Side-chain swaps in a minibinder against a Lactobacillaceae DNA-(apurinic or apyrimidinic site) lyase

The starting design was a 63-residue minibinder that lay with its strands and loops against a site made mostly of loop and strand on the target, a DNA-(apurinic or apyrimidinic site) lyase from Lactobacillaceae. All structures and binding outcomes described here were computed, and none was measured.

Target sequence: MRTIGPEPVAEQLTLAYMTATFGKSKKMIKPLLLDQSKIAGIGNIYADETLWMSKIHPMRPANSLTTDEIATLRQNIIDEMAMAIKGHGTTVHSFSTAFGEAGQFQNHLHVYGREGEPCERCGTIIEKIKVAQRGTHFCPLEQRL

Starting design: PPRLFIGVEDKDGDQVVREASAEQLSDTRARVTFELDGETRTIEAPIENGRLVDNDDYSFVLQ

This is the structural model for those sequences.
């Protein structure tokens, strides 16, 4: 049976789980966030947005994240999912599955699709690169390797 | 001075990041050198608009 990771809610996506799952992996953080066996329901838009909120570069080796960075990332993932569900009136599972492929993301976007525009926090121009074959949007000043 | 990083797949199939150096070969080509899997690797990459061009195999970050 294929293993599916915890849903991005506080009761399932615990700090202990995040620390154990990401703290030992040499893999880049964004591909790990997209891995459904690690956290269920995180798509390309959601990964870019929560990494921006956390000021973590998408190519960071997961095991290079500090304890504070892991805790911040966890909380931003949970909060952003809760806000998205509130806005759509759907369950975490249904919304997370649709979120990975839908152009119906209704939370305010800070980086996704905004390459060439200023970052809302620092004014630095948002960049887009390809990471593991996925278009990846980030603030190059705030999200550093 | 700016630092160059390359995102690349290692021998185990994992996406990893390495610091790299680049030598411009022409207006449109650069040689990029980095350590991977215990060996020095060298690739050639296109330059467009003054930047190394990402592709399915390589991501480039200058910071």
């Amino acid at each position: 049976m294929r293993t599916i990771g915890p849903e991005p809610v506080a009761e399932q996506l615990t700090l202990a789980y995040m620390t154990a799952t990401f703290g030992k992996s040499k893999k880049m953080i964004k591909p790990l966030l997209l891995d459904q066996s690690k956290i269920a329901g995180i798509g390309n838009i959601y990964a870019d947005e929560t990494l921006w909120m956390s000021k973590i570069h998408p190519m960071r080796p997961a095991n290079s994240l500090t304890t504070d960075e892991i805790a911040t990332l966890r909380q931003n993932i949970i909060d952003e999912m809760a806000m998205a569900i509130k806005g759509h009136g759907t369950t975490v599972h249904s919304f997370s599955t649709a979120f990975g492929e839908a152009g119906q993301f209704q939370n305010h976007l800070h980086v996704y699709g905004r390459e060439g525009e200023p970052c809302e926090r620092c004014g630095t121009i948002i960049e887009k690169i390809k990471v593991a074959q996925r278009g990846t949007h980030f603030c190059p000043l705030e999200q550093r390797l | 001075p700016p630092r160059l990083f390359i995102g690349v797949e290692d021998k185990d199939g994992d996406q990893v990041v390495r610091e790299a150096s680049a030598e411009q070969l022409s207006d449109t080509r650069a040689r990029v050198t980095f350590e991977l899997d215990g060996e020095t690797r060298t690739i050639e990459a296109p330059i467009e608009n003054g930047r190394l061009v990402d592709n399915d195999d390589y991501s480039f970050v200058l910071q």

The binder's D10, D12 and D14 formed salt bridges with target K26 and K27, and its Q15 made a backbone-to-backbone hydrogen bond with target M28. Binder F5, V17, S59, V61 and Q63 covered a largely nonpolar patch around target M59, P61 and L145. Binder R51, D54 and D56 lay along the target strand from E127 to K130. Each design was made from, and compared with, the best one so far, called the baseline. Residues belong to the binder unless labelled as the target's.

1. Q15N+V17L altered the second strand, where Q15 paired with the backbone of target M28 and rested on target M28 and A132, and V17 lay against target M59, P61 and L145. Predicted binding under these swaps was severely impaired, and the starting design remained the baseline. The variant could not be placed on the target with confidence. A shorter side chain at 15 or a bulkier one at 17 may have upset the strand's fit, but their effects could not be separated.

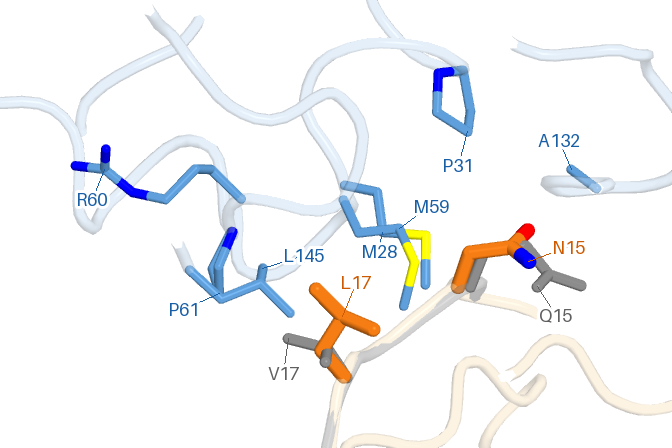
Q15N+V17L laid onto the earlier design's pose near target M28, M59, P61, A132 and L145, with old side chains gray, new ones orange and target residues blue. Here and below, any dashes link polar atoms that lie close in one sampled model; the text counts only contacts that most of the models share.

2. Q63M replaced the C-terminal glutamine, which lay against target R144 and L145 and hydrogen-bonded to the backbone of the latter. The swap was predicted to be highly detrimental to binding and was dropped. No reliable pose emerged. Methionine is similar in length but lacks the amide, which suggests that hydrogen bonding mattered here.

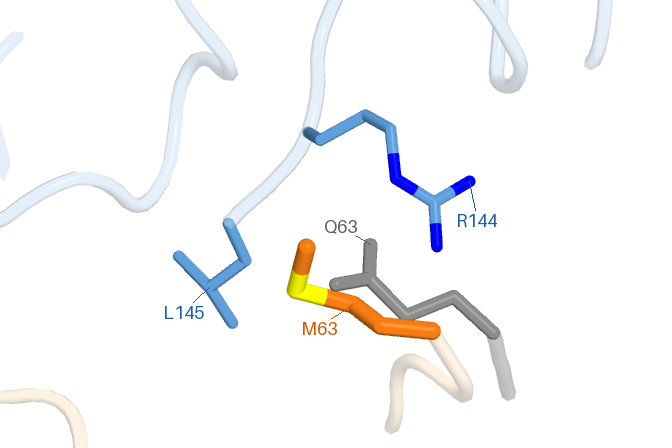
Q63M beside target R144 and L145.

3. F5W+E9K changed the first strand, where F5 touched target L145 and E9 had no lasting target contact. The modelled grip on the target tightened, and this design became the baseline. W5 still met target L145, and K9 stayed clear of the target. Elsewhere, Q15 reached target P31, while Q63 stopped packing against target L145 and gained hydrogen bonds to the backbones of target P140 and Q143. The larger ring may have reseated the binder's end, although neither swap was tried alone.

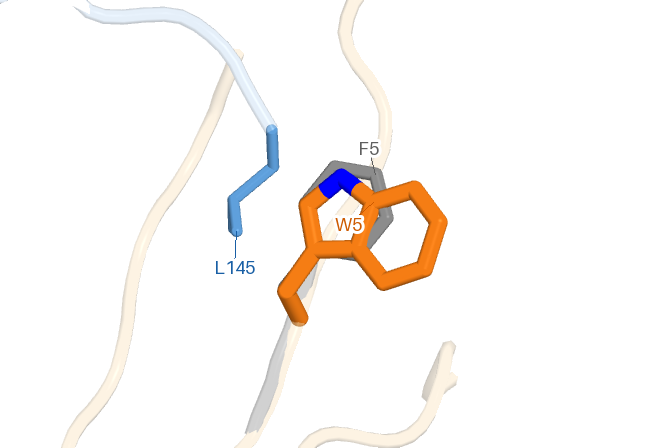
F5W beside target L145.

4. Q63D put an acid in place of a glutamine that now hydrogen-bonded to the backbones of target P140, Q143 and L145 and held target R144 through packing and its own backbone. Computed binding was impaired, so the baseline stood. D63 formed a salt bridge with target R144 and kept the bond to target L145, but those to target P140 and Q143 disappeared. Q15 also left target P31, and V17 left target L145. The charge pair apparently could not replace a longer side chain able to donate hydrogen bonds.

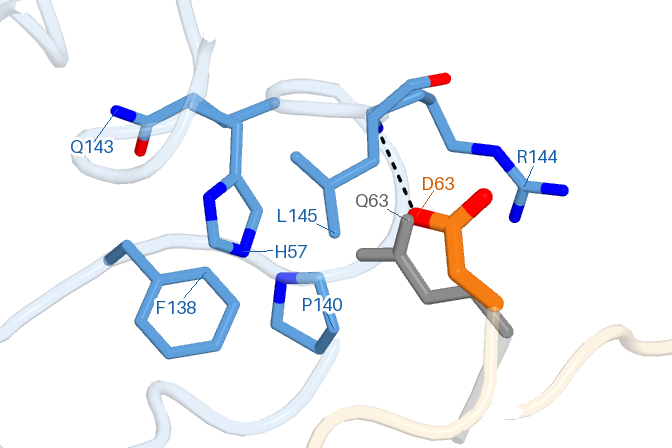
Q63D among target H57, F138, P140, Q143, R144 and L145.

5. D54S shortened a loop residue that rested on target I129 and hydrogen-bonded to the backbone of target K130. The swap was predicted to be beneficial for binding and was carried forward. S54 only grazed those residues, while V16 gained contact with target K26. The contacts did not readily explain the gain, though a small, neutral residue may have spared the cost of holding a charge against a nonpolar side chain.

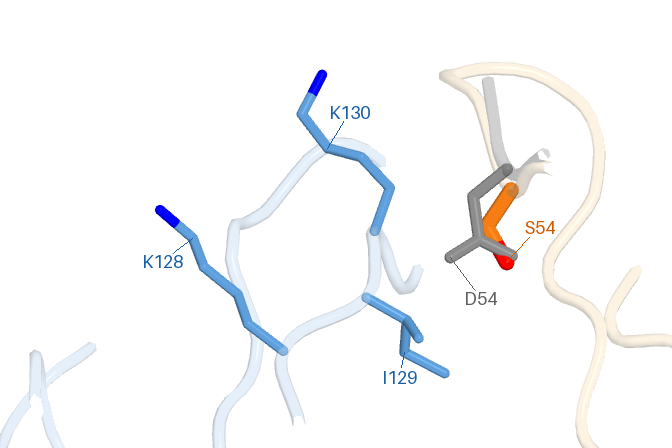
D54S beside target K128, I129 and K130.

6. P46R+D56L changed P46, which had no persistent target contact, and D56, which formed a salt bridge with target K130 and leaned on target Q133. The predicted grip loosened, and neither swap was kept. R46 found no partner, and L56 retained only the contact with target Q133. Losing the salt bridge was a plausible cause, but removing the proline could also have affected the binder's shape.

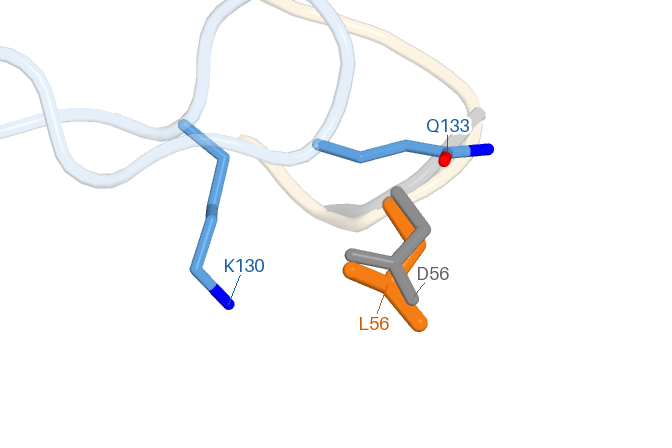
D56L beside target K130 and Q133.

7. D14V replaced an aspartate that lay against target K27 and paired with its charge. Modelled binding was impaired, leaving the baseline unchanged. V14 touched target K26 and K27 but could form no salt bridge, and the contacts of Q15 with target P31 and of V16 with target K26 were lost. These lysines seemed better served by an acid at 14 than by nonpolar packing.

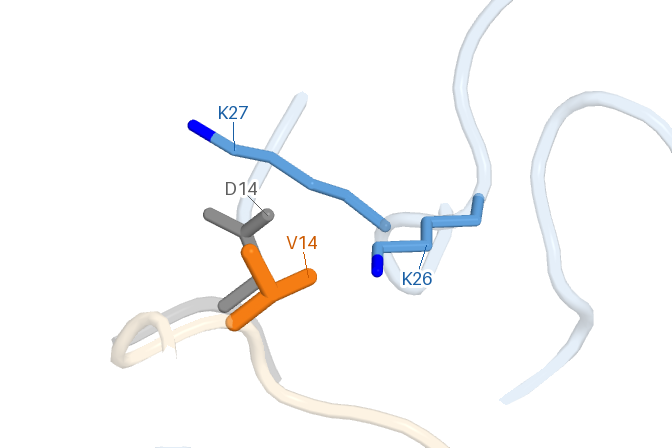
D14V beside target K26 and K27.

8. D12K reversed the charge of a loop residue that by now only brushed target K26. The swap was predicted to be about neutral for binding and was not adopted. K12 made no lasting target contact. Position 12 had probably become peripheral, with room for a lysine to point into solvent.

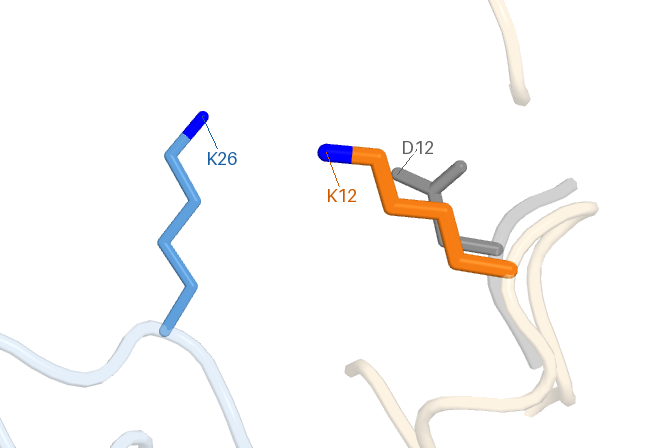
D12K near target K26.

9. F60L exchanged a sixth-strand phenylalanine that scarcely reached target I129. The computed grip neither tightened nor loosened appreciably, and the baseline kept F60. L60 was just as marginal to the interface, so a smaller hydrophobic residue appeared to serve about equally well.

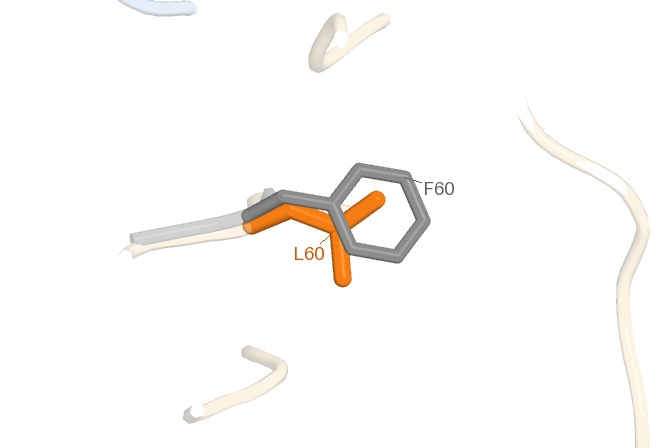
F60L, with no target residue close enough to be drawn.

10. S54Q+D56T altered S54, which lightly touched target I129 and K130, and D56, the partner of target K130 and Q133. Predicted binding was greatly impaired, and the design was set aside. Q54 packed against target I129 and T56 against target Q133, but the salt bridge to target K130 was gone, as was the contact of V16 with target K26. The result echoed design 6, which also lacked D56, although added bulk at 54 may have contributed.

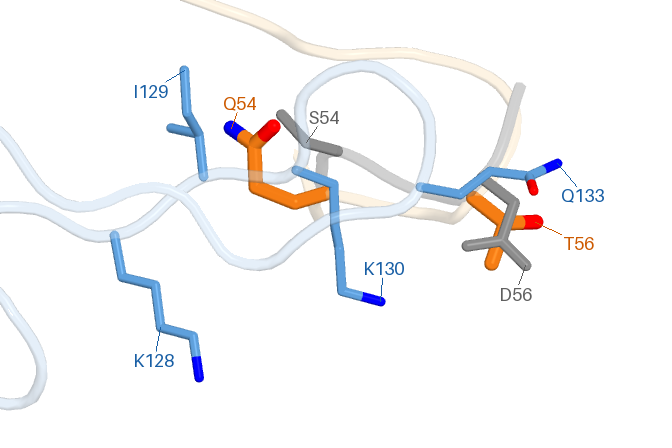
D56T and S54Q beside target K128, I129, K130 and Q133.

11. F60D introduced a charge where phenylalanine made only glancing contact with target I129. The swap was predicted to be strongly detrimental and was discarded. The variant had no dependable placement on the target. Since leucine had been tolerated, position 60 probably needed a hydrophobic side chain to support the binder's own fold, and with it the neighbouring interface residues S59 and V61.

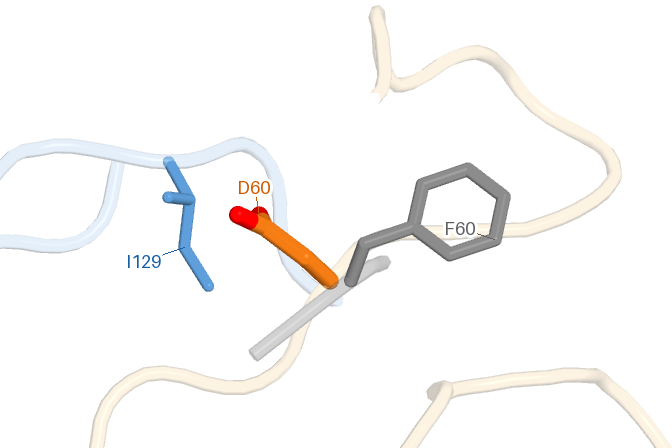
F60D laid onto the earlier design's pose, near target I129.

12. V16M+S54Y enlarged V16, which rested on target K26, and S54, at the fringe of target I129 and K130. The modelled grip loosened sharply, and the baseline was retained. M16 still touched target K26, but D10 lost its salt bridge to that lysine. Y54 packed against target I129 and K130 and hydrogen-bonded to the backbone of target K128. Either larger residue could have shifted the binder, and the added contacts at 54 evidently brought no net benefit.

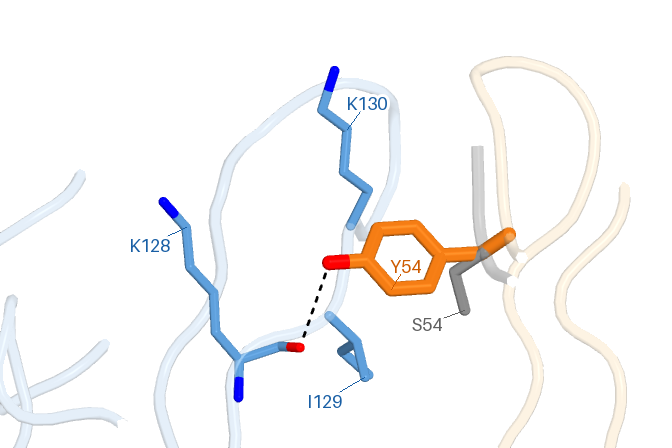
S54Y beside target K128, I129 and K130.

13. Q63R replaced the glutamine that engaged target P140, Q143, R144 and L145. Computed binding was severely impaired, so Q63 stayed. R63 merely rested on target L145, with none of the former hydrogen bonds. Arginine can donate such bonds, but its length and its positive charge near target R144 probably kept it from doing so.

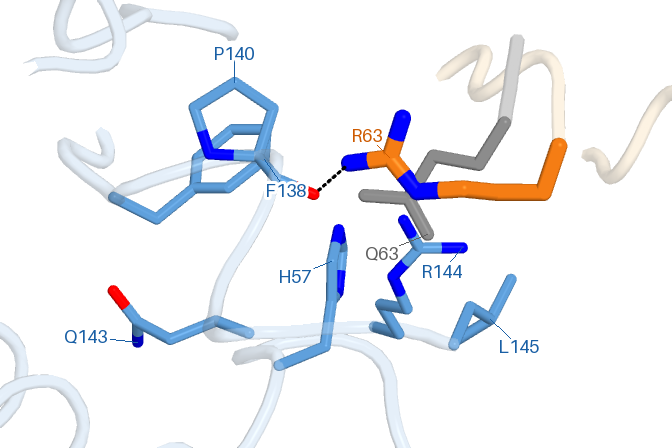
Q63R among target H57, F138, P140, Q143, R144 and L145.

14. Q15W changed the residue that paired with the backbone of target M28 and lay against target M28, P31 and A132. The swap was predicted to be beneficial, and this design became the baseline. W15 preserved all those contacts and extended to target Q133. The broad indole ring likely covered this mostly nonpolar surface more fully than glutamine had.

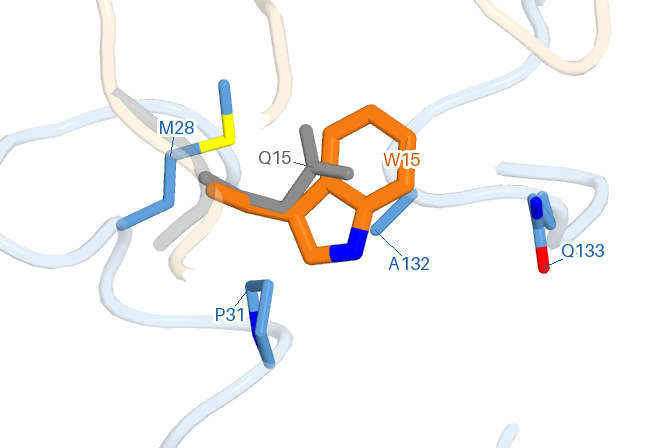
Q15W among target M28, P31, A132 and Q133.

15. D10E+S54D lengthened the acid that paired with target K26 and restored aspartate where serine skimmed target I129 and K130. The predicted grip loosened, and neither swap was carried forward. E10 kept the salt bridge, and D54 packed against both target residues and regained its bond to the backbone of target K130. However, W15 lost target P31, and S59 lost a contact with target V131. This agreed with the preference for serine in design 5, though E10 may have shared in the loss.

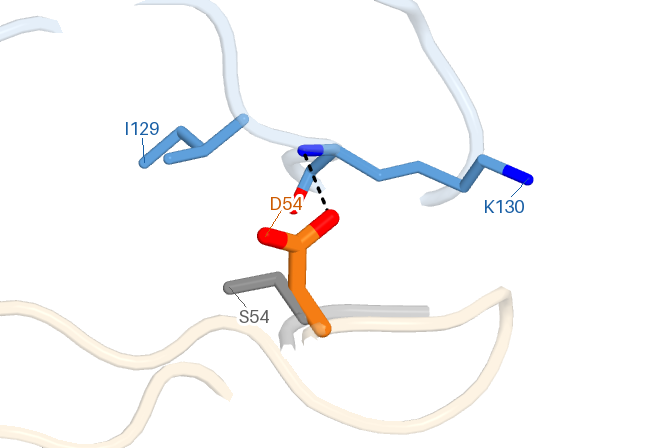
S54D beside target I129 and K130.

16. W15L+Q63D changed the tryptophan spanning target M28, P31, A132 and Q133 and the glutamine bonded to the target's C-terminal loop. Modelled binding was greatly impaired, and the baseline stood. L15 kept the backbone pairing and its packing on target M28 and A132 but no longer reached target P31 or Q133. D63 again traded the bonds to target P140 and Q143 for a salt bridge with target R144, and S59 left target V131. Q63D alone had cost less on an earlier baseline, so losing the ring probably added to the damage.

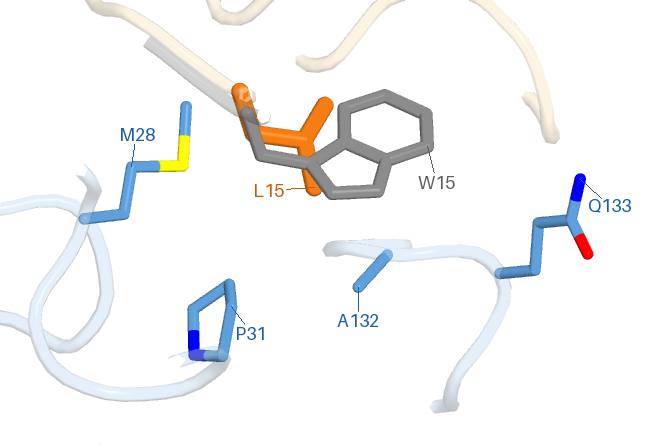
W15L among target M28, P31, A132 and Q133.

The best design overall was design 14, which carried F5W+E9K+Q15W+D54S. It was predicted to bind far better than the start, with a confidently modelled interface.

Final design: PPRLWIGVKDKDGDWVVREASAEQLSDTRARVTFELDGETRTIEAPIENGRLVSNDDYSFVLQ

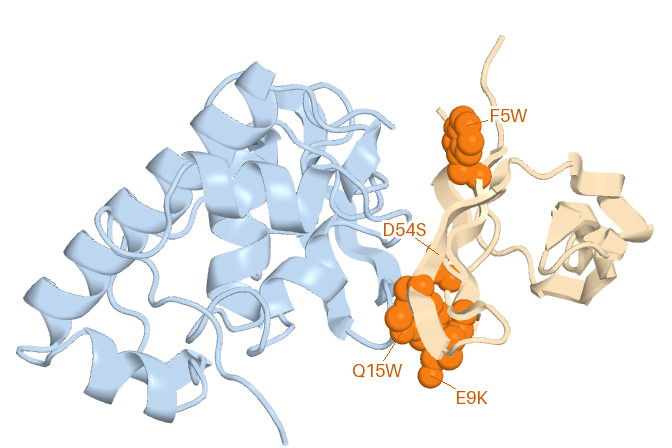
The whole final complex, with the target pale blue, the binder pale orange and the side chains that differ from the start as orange spheres.

The predictions favored a large aromatic residue at 15, covering target M28, P31, A132 and Q133 while its backbone paired with target M28. At 63 they favored glutamine, hydrogen-bonded to the backbone of the target's C-terminal loop, over methionine, aspartate or arginine. Between these anchors, W5, V17, S59 and V61 covered the patch around target M59, P61 and L145, although the benefit of W5 was never separated from that of K9.

The target's lysines were best met by acids: D14 for target K27 and, on less direct evidence, D56 for target K130 and D10 for target K26. R51 paired with target E127 but was never varied. The predictions also favored a small, neutral residue at 54 and a hydrophobic one at 60, while position 12 tolerated charge reversal. They argued against replacing the acids at 14 and 56 with uncharged residues, placing an acid at 60, and accepting bulk or charge at 54 for the sake of extra contacts.